Editing a nanobody against ribonuclease VapC

The target is ribonuclease VapC from Actinomycetota: MTFVLDASVVVACVMPDETSQRATAVLGRLTKTHAIVPSLWSYEVASAIHNAARRGRMTEADAALALRSLVNLPLTHVEPEPTRLIEIAQMTGLTVYDSSYLALSMSRGLPLATFDDRLAAAAIKAGVQILA

The starting nanobody, numbered sequentially along its chain, is: QVKLQQSGGGLVQPGGSLRLSCAASESIFIFSIMGWYRQAPGNQRELVATITFGGGTNYADSVKGRFTISRDNAKNTVYLQMNNLEPGDTAVYYCNLRYPDDDDGPDDYWGQGTQVTVSS

Predicted structure:
């Protein structure tokens, strides 16, 4: 089943903490299906991985490998409607960036994979299933 | 097809140490889980340790504090450092690579196995 993939899941997968196992299980779905992401996803993931390496949370070698591996993920980039982004951001208090994930889940009727608590709470209020 | 090539193992005295290695034949996804299982004669294969790309580990209670799993992602290689070995650790050790999925069961790949024997 296709799902919307928040950057937080990929970041958790490559980090050395207890959420990496949960994130790995969620991403394992990609052996059988693909995910939908907004256009900003790649920058968000790259920024988070880069910052984690700079802060010493992962090695620079692992960060480089993780970034190169993003190309191999079965993803489709989809643009959400701009007016919908603003509506959702105003209604939920989310950033426009986080609202893009919720907008895609709502417009496509797809579940959302996220480890961001604020985004997950907003999605649940909107009737979107959370994969975690 | 991913192939897992194991190395290490052998005969060691109680209290001794061994290091096992297992290399994948090709690059693997960041959502891979690598690990070690073992099987003694007449027993079921049991989990020893697993490790994620990010370094999240899980250990069987029987090996905690004595065994350390580690992973070199650039080499697609997993290691098991076994310290303070006991006769109960005698088994064939199998390397495992899996990609978890939701409902269809995980895709599993297994190494050829290597014998570890702990005896005086």
């Amino acid at each position: 089943m296709t799902f919307v993939l928040d950057a937080s899941v990929v970041v958790a997968c490559v980090m050395p903490d207890e959420t990496s196992q949960r994130a790995t299980a969620v991403l394992g779905r990609l052996t059988k299906t693909h995910a939908i992401v907004p256009s900003l996803w790649s920058y968000e993931v790259a920024s988070a991985i880069h910052n984690a390496a700079r802060r010493g949370r992962m090695t620079e070698a692992d960060a480089a490998l993780a970034l190169r591996s993003l190309v191999n993920l079965p993803l489709t980039h989809v643009e959400p409607e701009p007016t919908r982004l603003i509506e959702i951001a105003q209604m939920t208090g989310l950033t426009v960036y986080d609202s893009s994930y919720l907008a895609l889940s709502m417009s496509r009727g797809l579940p959302l994979a996220t480890f961001d608590d604020r985004l997950a709470a907003a999605a649940i209020k909107a009737g979107v299933q959370i994969l975690a | 097809q991913v192939k897992l090539q194991q190395s290490g193992g052998g005969l060691v005295q109680p209290g001794g140490s061994l290091r096992l290695s297992c290399a994948a034949s090709e690059s693997i996804f960041i959502f891979s889980i690598m690990g070690w299982y073992r099987q003694a004669p007449g027993n079921q294969r049991e989990l020893v340790a697993t490790i994620t790309f990010g370094g999240g580990t899980n250990y069987a209670d029987s090996v905690k504090g004595r065994f350390t799993i580690s992973r070199d992602n650039a080499k697609n290689t997993v290691y098991l450092q076994m310290n303070n070995l006991e006769p109960g650790d005698t088994a064939v050790y199998y390397c495992n690579l899996r990609y978890p999925d939701d409902d269809d069961g995980p895709d599993d790949y297994w190494g050829q196995g290597t014998q570890v024997t702990v005896s005086s």

All structures and binding effects here are computed predictions, not laboratory measurements.

Q: Does I33Q+G56R undermine what the starting design, the first incumbent, does well?

A: Yes, predicted binding falls sharply. The binder's I33, in CDR1, rests against target T24, while G56, in CDR2, only grazes target S20 and Q21. The candidate has no dependable pose, so either the polar glutamine or the long, charged arginine could be responsible.

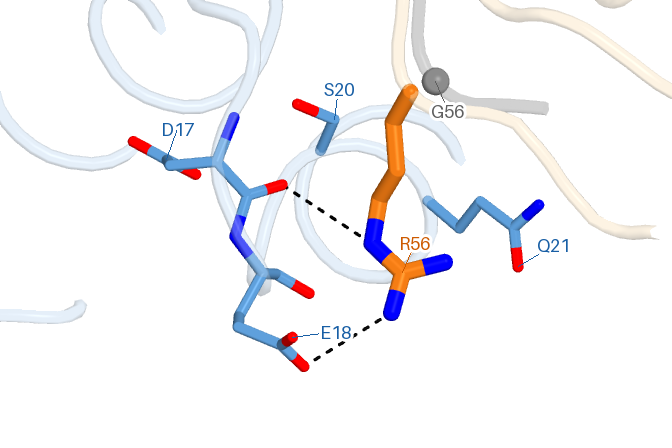
G56R beside target D17, E18, S20 and Q21, with old side chains gray, new ones orange and target residues blue. In every panel, a dashed line is a polar contact in that particular model; the text goes by what most predictions agree on, which may be fewer bonds.

Q: Can F31N+Y99F be regarded as beneficial for engaging the target?

A: No, it is predicted to be highly detrimental. F31, in CDR1, lies across target T24, L27, G28, L30, T31 and L73, and Y99, in CDR3, meets target T31. No reliable placement emerges. A small, polar asparagine probably cannot cover the phenylalanine's largely hydrophobic patch, though Y99's lost hydroxyl may also matter.

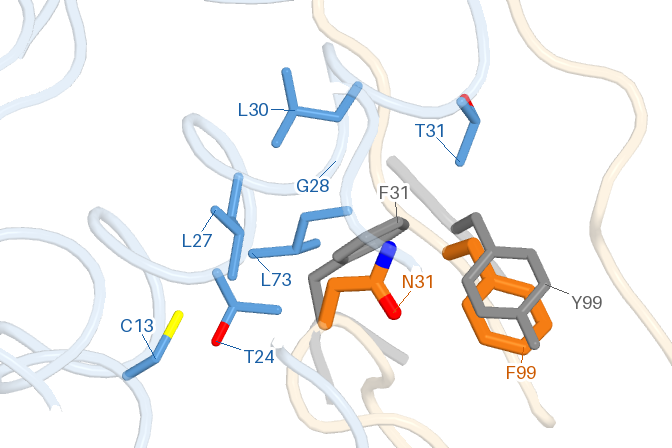
F31N+Y99F with target T24, L27, G28, L30, T31 and L73.

Q: How does I30F+G54D fare against the incumbent?

A: It fares worse in the prediction. I30, in CDR1, leans on target V14, and G54, in CDR2, skims target C13 through P16. Both edits add bulk near this nonpolar stretch, and one adds charge. Either could be unwelcome, but the pose is too uncertain to tell.

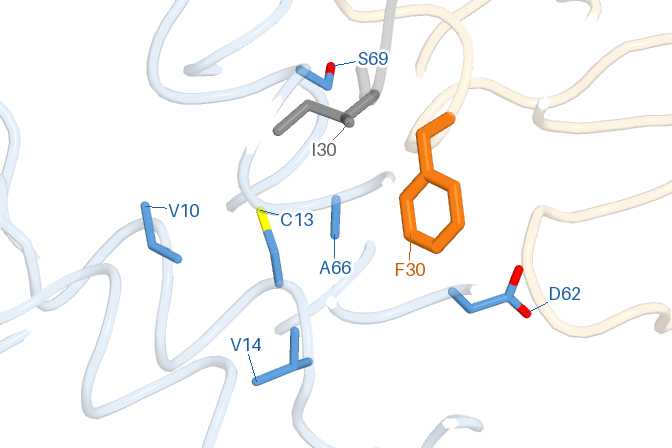
I30F near target V10, C13, V14, A66 and S69.

Q: With F29L+G56Y, is binding tightened or loosened?

A: Tightened, by the look of the model. Where glycine offered almost nothing, Y56 spreads over target P16, D17, E18 and Q21, plausibly because a ring with a hydroxyl suits this partly polar surface. CDR1 position 29 stays peripheral, brushing target T31 instead of N72.

Elsewhere, the binder's N58 gains a hydrogen bond to target Q21 and D101 settles against target G28, while F31 loses target L73 and T52 loses target Q21. Both edits enter the new incumbent.

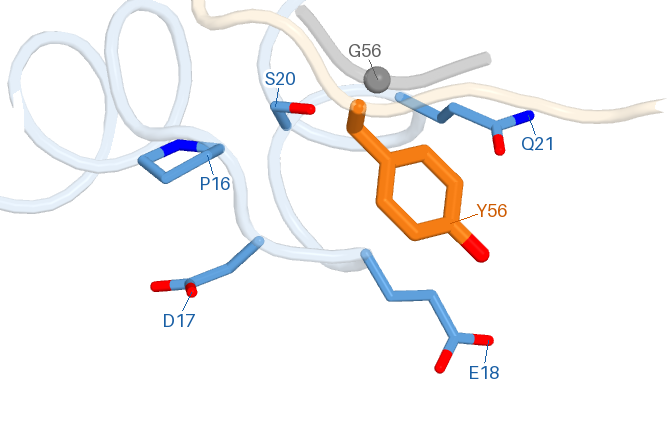
G56Y with target P16, D17, E18, S20 and Q21.

Q: Frankly, is I30N+D103E bad news for binding?

A: Yes, predicted binding suffers badly, and the candidate cannot be placed with confidence. I30N puts a polar amide where isoleucine meets target V14. D103E, in CDR3, lengthens an acid that forms a salt bridge with target R29. Losing the hydrophobic contact seems the harsher change, but this candidate cannot separate the two.

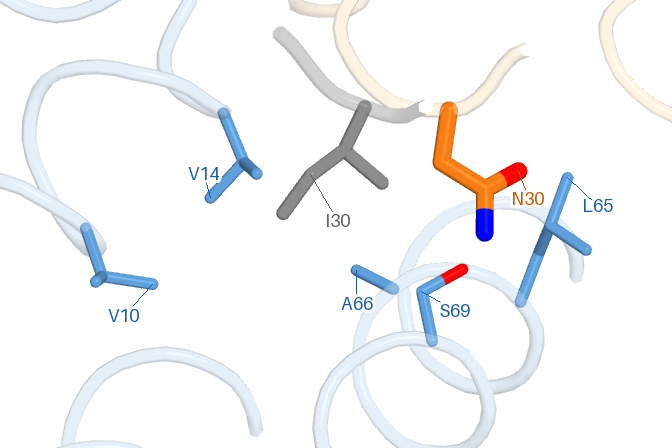
I30N, laid onto the earlier design's pose, near target V10, V14, L65, A66 and S69.

Q: Does G54A make a stronger or weaker binder?

A: A weaker one, as computed. Alanine presses against target V14 and M15, which glycine only skimmed, but the binder's I30 and F53 both lose V14. I30 gains target A66 and F31 regains target L73, yet the balance is unfavorable. Even a methyl group here appears to displace useful neighbors.

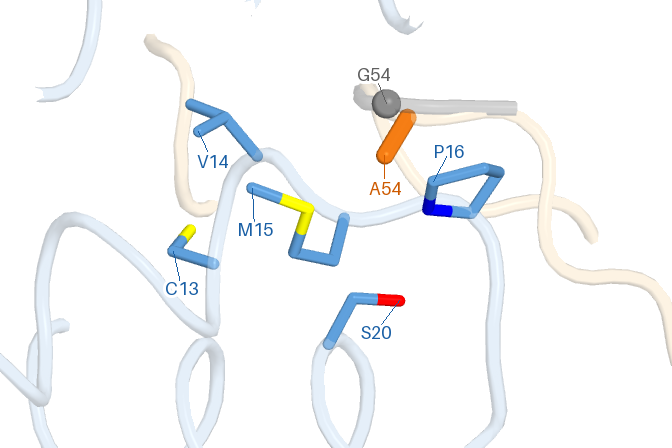
G54A beside target C13, V14, M15, P16 and S20.

Q: Does N58D+P100L undermine the incumbent's hold on the target?

A: Yes, severely, according to the prediction. N58, in CDR2, hydrogen-bonds to target Q21, and P100, in CDR3, sits against target T24 and A25. Aspartate removes a hydrogen-bond donor and adds charge, while leucine gives up proline's backbone rigidity. With no trustworthy pose, both explanations remain open.

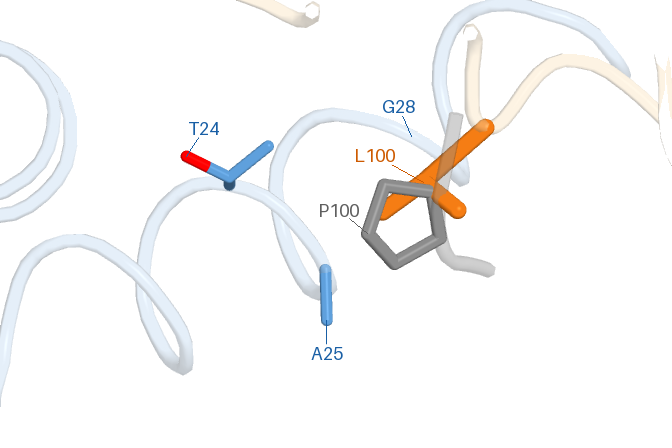
P100L near target T24, A25 and G28.

Q: Can G54Y be considered beneficial?

A: No, the model finds it very detrimental and yields no convincing arrangement. Glycine lies close along target C13 through P16. Since alanine already disturbs this spot, a tyrosine probably needs more room than the existing fit allows.

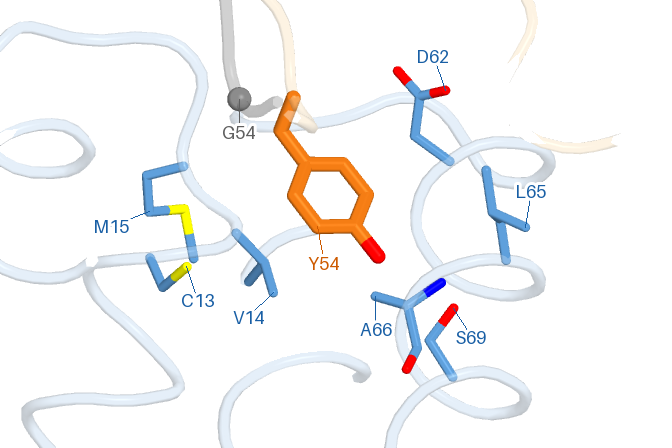
G54Y among target C13, V14, M15, D62, L65 and A66.

Q: How does Y56G fare against the incumbent?

A: Worse, as predicted by the model. The ring's contact with target P16, D17, E18 and Q21 shrinks to a faint touch. The binder also loses N58's hydrogen bond to target Q21 and D101's contact with target G28.

New contacts from I30 to target S69 and T52 to target Q21, plus a salt bridge from D104 to target K32, do not compensate. Because L29 remains, this reversal shows that Y56 itself contributes.

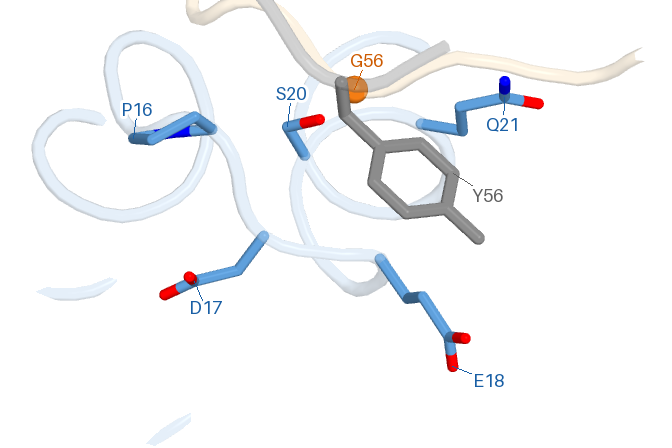
Y56G with target P16, D17, E18, S20 and Q21.

Q: With G54Y+D104S, is binding tightened or loosened?

A: Loosened, going by the computation. Tyrosine now reaches target C13, V14, M58 and A66, and the binder's I30 gains A66. However, F53 loses target V14 and A66, and T52 loses its hydrogen bond to target S20, again suggesting that bulk at 54 crowds CDR2.

In CDR3, S104 touches target K32 as aspartate did. The contacts do not explain why the setback is milder than with G54Y alone.

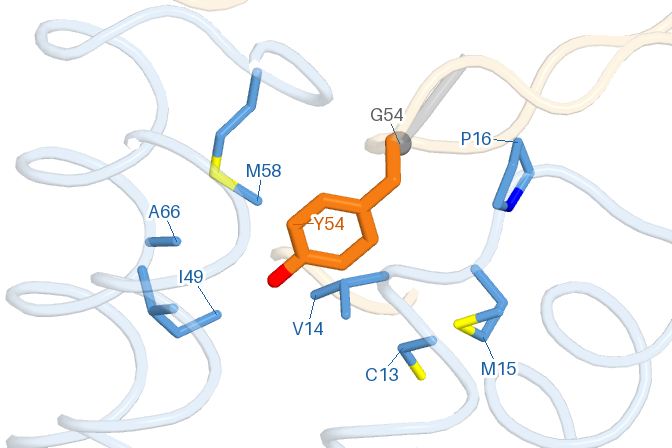
G54Y with target C13, V14, M15, P16, M58 and A66.

Q: Is D103E bad news for binding?

A: No, good news: predicted binding rises. Glutamate keeps the contact and salt bridge with target R29 and adds a hydrogen bond to the backbone of target M1, presumably through its longer reach. The binder's F53 also gains target D62. This candidate becomes the incumbent, and its success points to I30N as the problem in the earlier pairing.

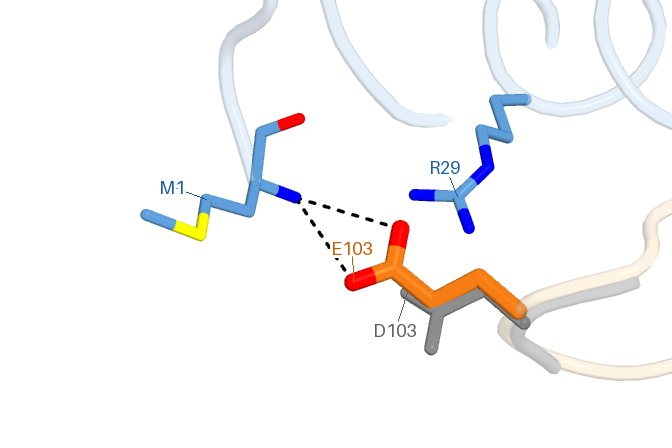
D103E with target M1 and R29.

Q: Would you call the result of S32Q+E103R a stronger or weaker binder?

A: Weaker, in the model. CDR1 position 32 hardly meets target T24 with either side chain. R103 gives up the salt bridge to target R29 and the hydrogen bond to target M1, and brings a positive charge close to R29. The binder's D107 also loses its salt bridge to target K32, although F53 gains target L65. Charge reversal is the likelier cause, but it is not tested alone.

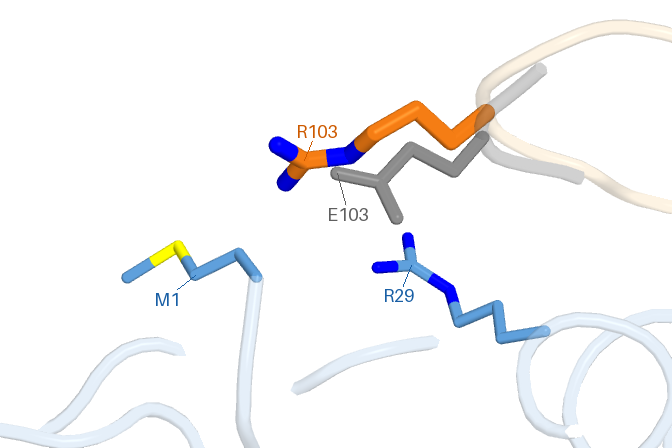
E103R with target M1 and R29.

Q: Does I30L undermine what the incumbent does well?

A: No, it is predicted to keep pace. Leucine trades target V14 for C13 and retains target S69. The binder's F53 gains target L65, while F53 and framework residue N73 lose close contact with target D62. One aliphatic side chain seems about as useful as the other, and I30 stays.

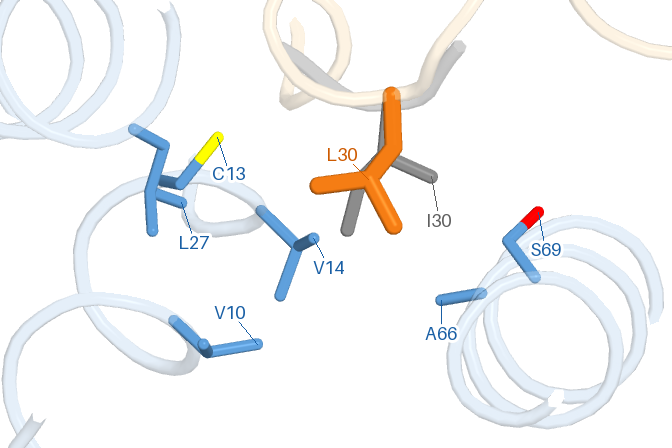
I30L near target V10, C13, V14, A66 and S69.

Q: Can D101N+D107E be regarded as beneficial?

A: Yes, it is computed to be beneficial. In CDR3, N101 stays against target G28 and R29 but exchanges aspartate's salt bridge to target K32 for a hydrogen bond to the G28 backbone. An amide can donate that bond, whereas a carboxylate cannot. E107 preserves its position's salt bridge to K32.

The gain comes even though the binder's F53 loses target D62, D104 loses target K32, and G105 loses its backbone hydrogen bond to K32. Neither edit can be credited separately, and both join the incumbent.

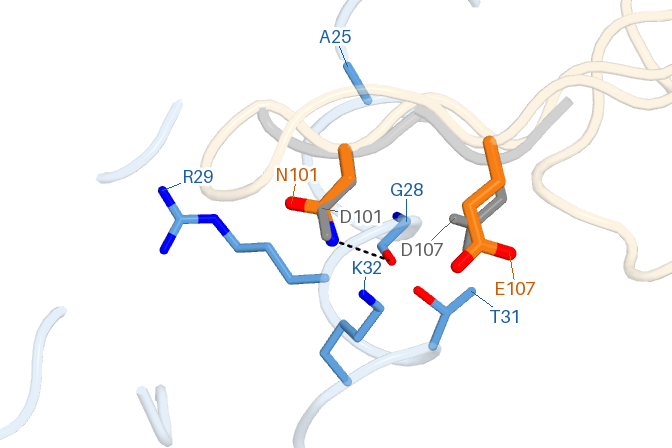
D101N+D107E with target A25, G28, R29, T31 and K32.

Q: How does I30L fare against this updated incumbent?

A: About equally, by prediction. Leucine again exchanges target V14 for C13, one hydrophobic contact for another, and the incumbent keeps its isoleucine.

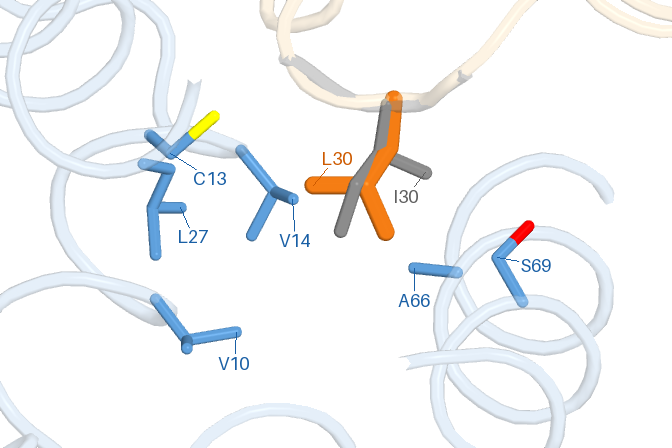
I30L with target V10, C13, V14, L27 and A66.

The best design overall carries F29L+G56Y+D101N+D103E+D107E. It has a confidently modelled interface and is predicted to bind far better than the start.

Its sequence is: QVKLQQSGGGLVQPGGSLRLSCAASESILIFSIMGWYRQAPGNQRELVATITFGGYTNYADSVKGRFTISRDNAKNTVYLQMNNLEPGDTAVYYCNLRYPNDEDGPEDYWGQGTQVTVSS

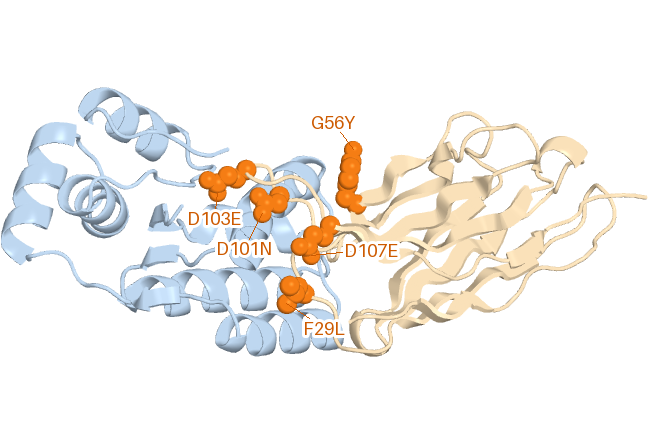
The final complex, with the target pale blue, the binder pale orange and side chains that differ from the start as orange spheres.

What the predictions favor against VapC is hydrophobic coverage flanked by well-matched polar groups. The binder's F31 covers the patch around target L27, L30 and L73, F53 meets target V14, L65 and A66, and P100 rests on target T24 and A25. Position 30 accepts isoleucine or leucine, and position 56 favors tyrosine over glycine against target P16, D17, E18 and Q21. The binder's T52, N58 and N73 supply hydrogen bonds to target S20, Q21 and D62, respectively.

In CDR3, the predictions favor acids facing the target's basic residues: D102 and E103 toward R29, and E107 toward K32, alongside an amide at 101 that bonds to the target's G28 backbone. They disfavor every replacement tried for G54 and, on the less direct evidence of paired edits, polar side chains at 30 or 31 and a positive charge at 103.